The target was a bacterial protein containing a thioesterase domain, and the binder was a nanobody of 125 residues.

Target sequence: MLQLFEKHQIIYFFMLKSSLSINVAWGHCDPANIVFYPNYFIWFDQSSHLLFDKAGANMSSLMKEFGVVGLPIVDAHSEFLAPSSYGDMIEVTSWVSEWRDKTLITSHEIHNKGRLAVKGTEVRIWAKPHPEDPNRLQGQSIPDSLRSRFEG

Starting nanobody: EVQLVESGGGLVQPGGSLRLSCAASGFISDEKHGAWFRQAPGKEREGVSGINLEYGRLYYADSVKGRFTISSDNAKNTVYLQMNSLRPEDTAVYYCARFRFRRGRSSPPDVLAYWGKGTLVTVSS

The site took in a helical stretch near the target's N-terminus (Lys7 to Phe14) and the loop after it, a strand from Val96 to Trp99, and the C-terminal end from Arg147 to Gly152. Numbering runs sequentially along each chain rather than following an antibody scheme. All structures and effects on binding were computed, not measured.

## Mutant 1: position 107

Changing serine 107 to glycine in CDR3 boosted predicted affinity. The serine had hydrogen-bonded to the backbone of the target's Trp99. Glycine made that link through its own backbone and took over a bond to the target's Arg147 from binder Ser106. Its flexibility probably let the loop settle against the strand. This became the current lead.

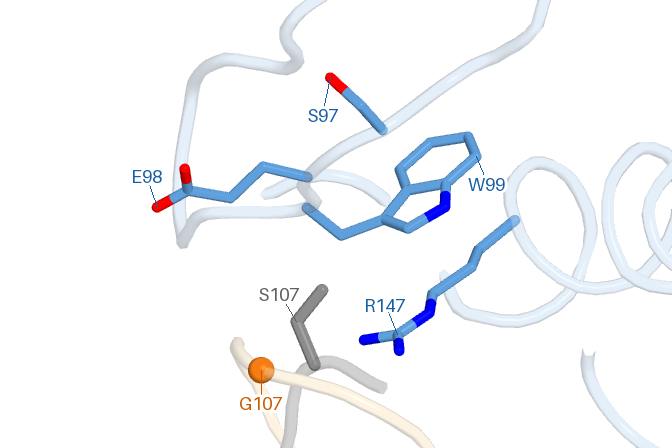
Serine 107 to glycine near the target's Trp99 and Arg147, with the old side chain gray, the new one orange and target residues blue. The close-ups each come from a single predicted structure, whose polar contacts are dashed; the text follows the consensus of the predictions, so the two can differ.

## Mutant 2: positions 33 and 103

Histidine 33 to isoleucine with arginine 103 to phenylalanine rendered the binder more potent in the model. In CDR1, Ile33 kept the contact with the target's Phe14 and added Gly152. In CDR3, Arg103 had formed salt bridges with the target's Asp144 and Glu151, but sat near the like-charged Arg147. Phenylalanine instead nestled against the target's Met15, Trp99, Arg147, Phe150 and Glu151, a patch with plenty of nonpolar surface. Neither change could be credited alone, and both were carried forward.

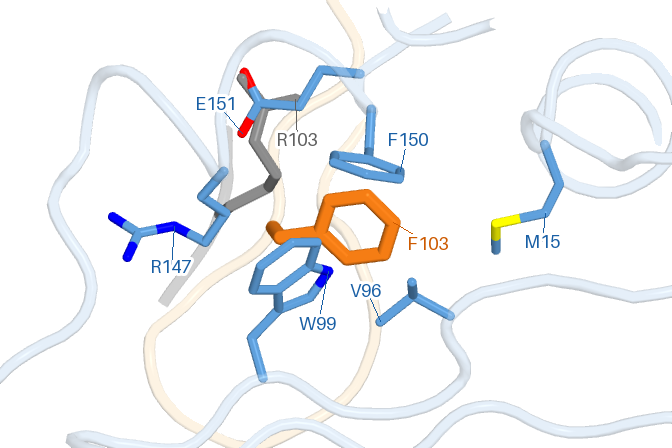
Arginine 103 to phenylalanine among the target's Met15, Trp99, Arg147, Phe150 and Glu151, with the old binder overlaid on the new pose.

## Mutant 3: position 32

Due to lysine 32 to arginine in CDR1, the predicted interaction was undermined. Lysine had only grazed the target's Ser148, whereas arginine bonded to its backbone and formed a salt bridge with Glu151. However, binder Asn52 and Arg57 lost their hydrogen bonds to the target's Gly152, which may have outweighed the gain. The change was dropped.

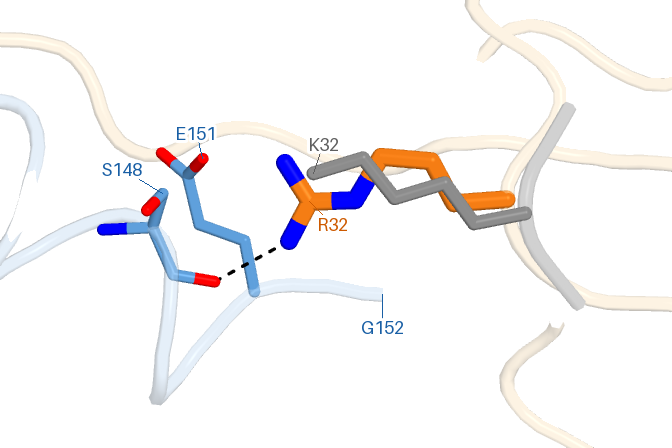
Lysine 32 to arginine beside the target's Ser148, Glu151 and Gly152.

## Mutant 4: position 34

Carrying glycine 34 to methionine, the binder was expected to attach about as firmly as the current lead. Neither residue at this CDR1 position touched the target consistently. Binder Arg105 lost both favorable and repulsive contacts, and the lead stood.

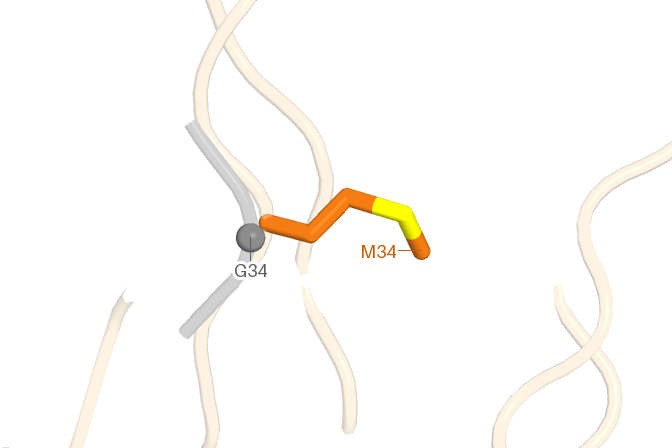
Glycine 34 to methionine, with no target residue close enough to draw.

## Mutant 5: positions 35, 101 and 106

Changing alanine 35 to leucine, phenylalanine 101 to histidine and serine 106 to leucine severely compromised predicted affinity. No reliable pose emerged, so there were no new contacts to inspect. Ala35 had rested on the target's Phe14, Phe101 had covered Ile11, Met15, Glu151 and Gly152, and Ser106 had only brushed the strand. Crowding at 35 or added polarity at 101 could have been responsible. None was kept.

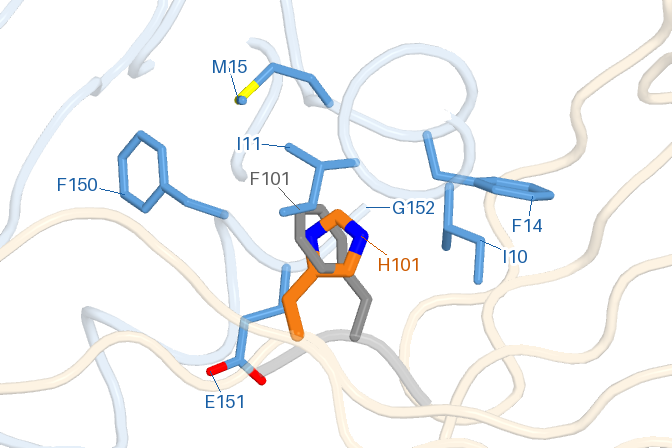
Phenylalanine 101 to histidine near the target's Ile11, Phe14, Met15, Glu151 and Gly152.

## Mutant 6: position 28

Isoleucine 28 to threonine left the binder neither more nor less potent in the model. This CDR1 position made no lasting target contact with either side chain, which likely explained its tolerance. The current lead was retained.

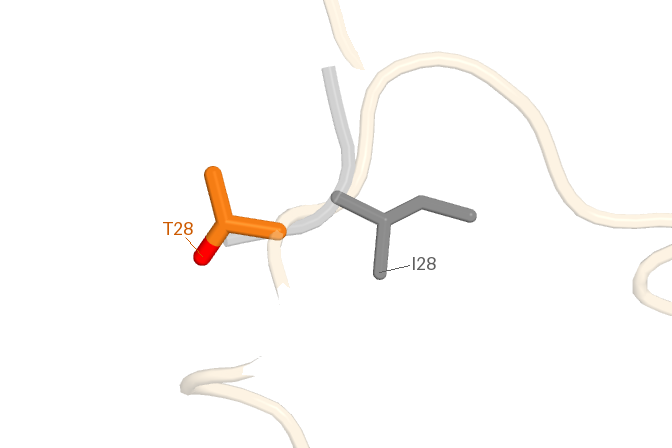
Isoleucine 28 to threonine, with the old binder overlaid on the new pose and no target residue close enough to draw.

## Mutant 7: position 113

With alanine 113 changed to proline, the predicted interaction was reinforced. Alanine had scarcely reached the target's Ile10, while the proline ring packed against it. Proline also restricts the backbone and may have steadied this end of CDR3. This became the current lead.

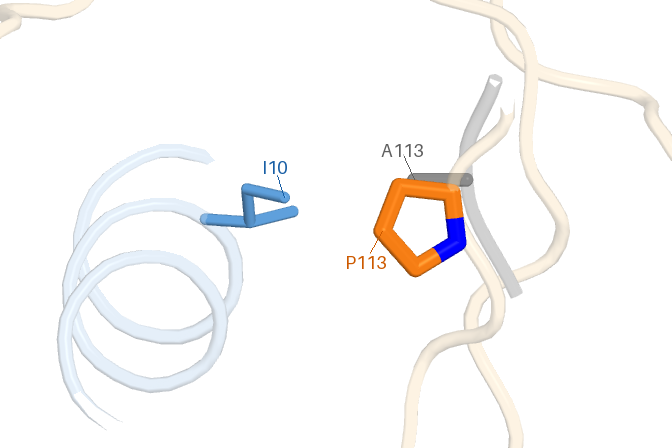
Alanine 113 to proline beside the target's Ile10.

## Mutant 8: positions 57, 101 and 110

Carrying arginine 57 to lysine, phenylalanine 101 to proline and aspartate 110 to glutamine, the binder was predicted to attach far less firmly. The model could not place it with confidence. Arg57 in CDR2 had bonded to the backbone of the target's Arg149 and Gly152, Phe101 had lain between the two ends of the target chain, and Asp110 had paired with its Lys7. The changes removed a guanidinium group, an aromatic ring and a negative charge at once, so the culprit was unclear. All were discarded.

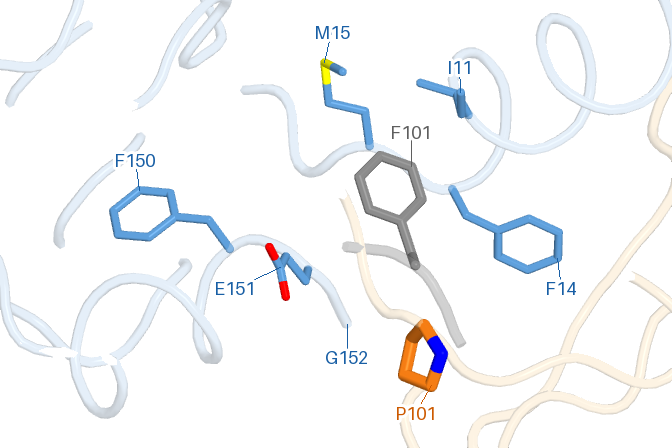
Phenylalanine 101 to proline near the target's Ile11, Phe14, Met15, Glu151 and Gly152.

## Mutant 9: position 32

Lysine 32 to arginine, now made on the lead containing Pro113, reduced predicted affinity again. Lysine had no steady contact here, and arginine merely skimmed the target's Ser148 and Glu151. No bonds were lost elsewhere, so the contacts did not explain this result, and the Gly152 bonds lost in mutant 3 could not be the whole story. Lysine stayed.

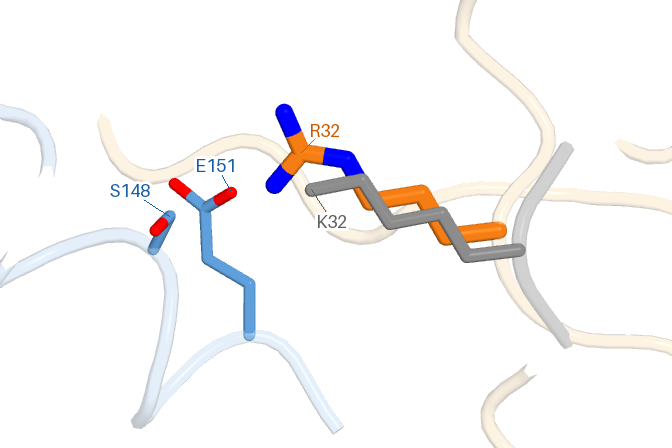
Lysine 32 to arginine near the target's Ser148 and Glu151.

## Mutant 10: positions 33, 99 and 106

Isoleucine 33 to tyrosine, phenylalanine 99 to tyrosine and serine 106 to glycine rendered the binder much less potent in the model. Tyr33 left the target's Phe14 and bonded to the backbone of Glu151, while the other two positions kept their contacts. Binder Phe101 also came off Phe14, and Tyr55 lost its bond to the target's Ser148. Poorer coverage of Phe14, or a hydroxyl at 99 in nonpolar surroundings, may have hurt. The lead stood.

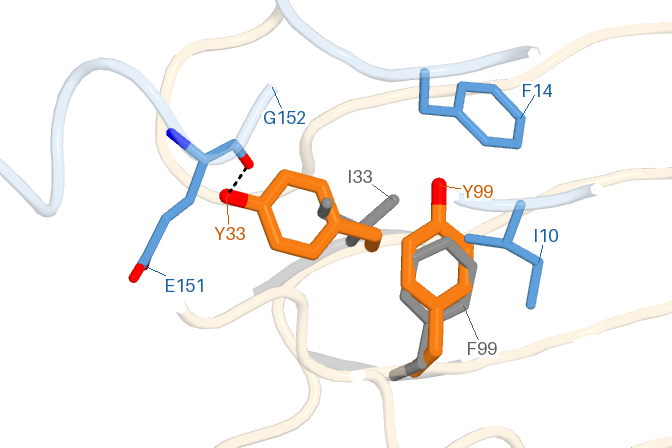
Isoleucine 33 to tyrosine and phenylalanine 99 to tyrosine, with the target's Ile10, Phe14, Glu151 and Gly152.

## Mutant 11: position 35

Due to alanine 35 to methionine, the predicted interaction was badly undermined. Alanine had fitted against the target's Phe14, but methionine made only glancing contact with it and Ile10. The pose shifted, pulling binder Phe37 off Phe14, and Ile33 and Asn52 off Gly152. There seemed to be room only for a small side chain, which would also fit the leucine in mutant 5. Alanine was kept.

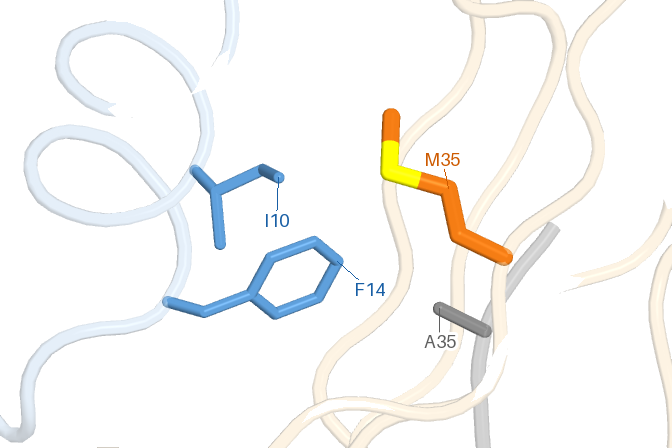
Alanine 35 to methionine near the target's Ile10 and Phe14.

## Mutant 12: position 103

Carrying phenylalanine 103 to valine, the binder was expected to hold on with about equal firmness. Valine no longer reached the target's Met15 or Phe150, but still packed against Trp99, Arg147 and Glu151 and kept a backbone bond to Glu151. An aromatic ring was apparently not essential here. The lead kept phenylalanine.

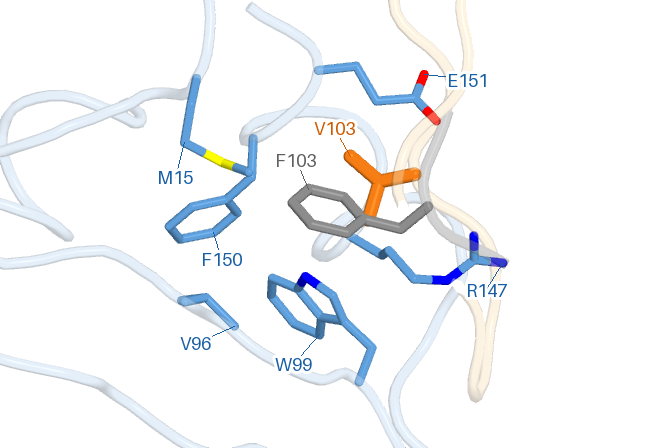
Phenylalanine 103 to valine among the target's Met15, Trp99, Arg147, Phe150 and Glu151.

## Mutant 13: position 108

Changing proline 108 to asparagine spared predicted affinity. Neither residue engaged the target steadily. Nearby in CDR3, Pro109 gained contact with the target's Met15 while Ser106 lost a backbone bond to its Trp99, perhaps an even trade. The current lead was unchanged.

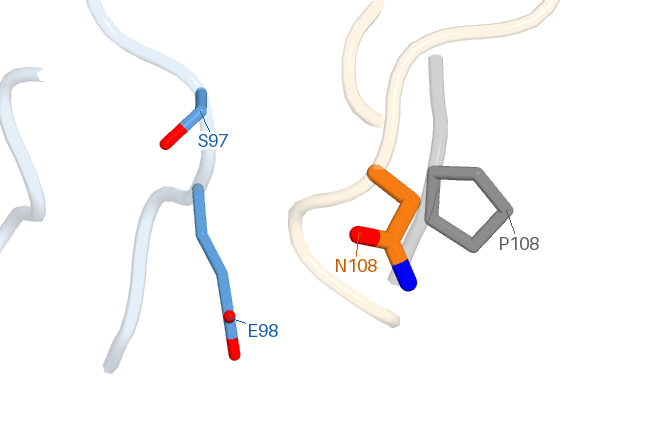
Proline 108 to asparagine near the target's Ser97 and Glu98.

## Mutant 14: positions 34, 99 and 108

Glycine 34 to methionine, phenylalanine 99 to isoleucine and proline 108 to asparagine together made the binder more potent in the model. Binder Ile99 packed against the target's Ile10 and Phe14, as phenylalanine had. Met34 still made no steady contact, and Asn108 just brushed the strand. The backbone bond to the target's Trp99 passed from binder Ser106 to Gly107, and Pro109 reached Met15.

The changes at 34 and 108 had each been neutral alone, hinting that the more compact isoleucine fitted better, but it was never tested separately. All three entered the current lead.

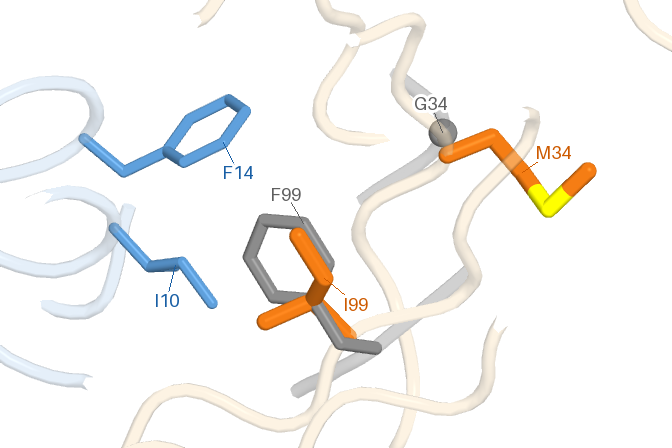
Phenylalanine 99 to isoleucine and glycine 34 to methionine, with the target's Ile10 and Phe14.

## Mutant 15: position 33

With isoleucine 33 changed to threonine, the predicted interaction was greatly weakened. Threonine still touched the target's Phe14, but hydrogen-bonded to the backbone of Gly152 instead of packing against it. Binder Arg57 lost its own bond to Gly152, shifting to Glu151, and Tyr55 let go of the target's Ser148. The new hydroxyl may have disturbed an already well-arranged set of CDR2 bonds. Isoleucine was retained.

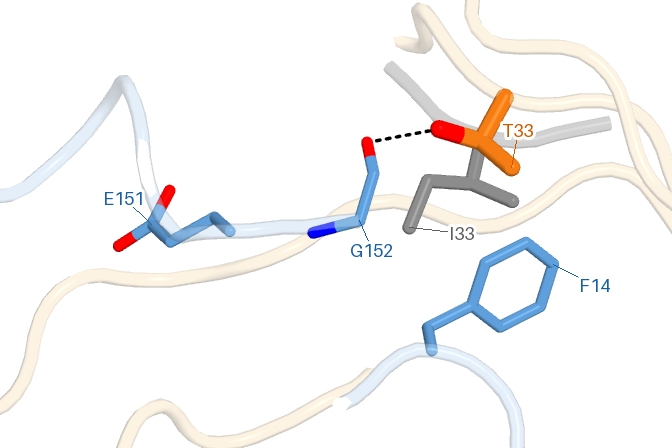
Isoleucine 33 to threonine beside the target's Phe14, Glu151 and Gly152.

## What the target wants

The best design was mutant 14, predicted to bind far better than the start and modelled with a confident interface. It carried Ile33, Met34, Ile99, Phe103, Gly107, Asn108 and Pro113.

Final nanobody: EVQLVESGGGLVQPGGSLRLSCAASGFISDEKIMAWFRQAPGKEREGVSGINLEYGRLYYADSVKGRFTISSDNAKNTVYLQMNSLRPEDTAVYYCARIRFRFGRSGNPDVLPYWGKGTLVTVSS

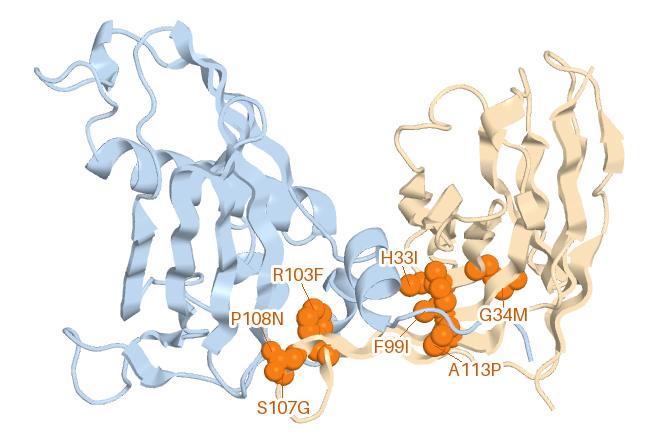
The final complex, with the target pale blue, the binder pale orange and side chains that differ from the start as orange spheres.

The predictions favored close nonpolar packing around the target's Ile10 and Phe14. On the binder, that meant isoleucine at 33, a small alanine at 35, a hydrophobic residue at 99 and proline at 113, supported by Phe37, Val111 and Trp115. Binder Phe101 spanned the target's Phe14, Met15 and C-terminus, while phenylalanine or valine served at 103. Glycine at 107 suited backbone pairing with the target's Trp99.

The favored design also kept its polar anchors, though none was tested alone: binder Asn52, Arg57 and Tyr59 on the target's Gly152 backbone, Tyr55 on Ser148, and Asp110 on Lys7. Binder positions 28, 34 and 108 tolerated the changes tried.

The predictions argued against bulk at binder position 35, arginine at 32 and hydroxyl-bearing side chains at 33, and suggested caution in replacing Phe101. An extra hydrogen bond or salt bridge was no guarantee of better predicted binding, especially when existing contacts gave way.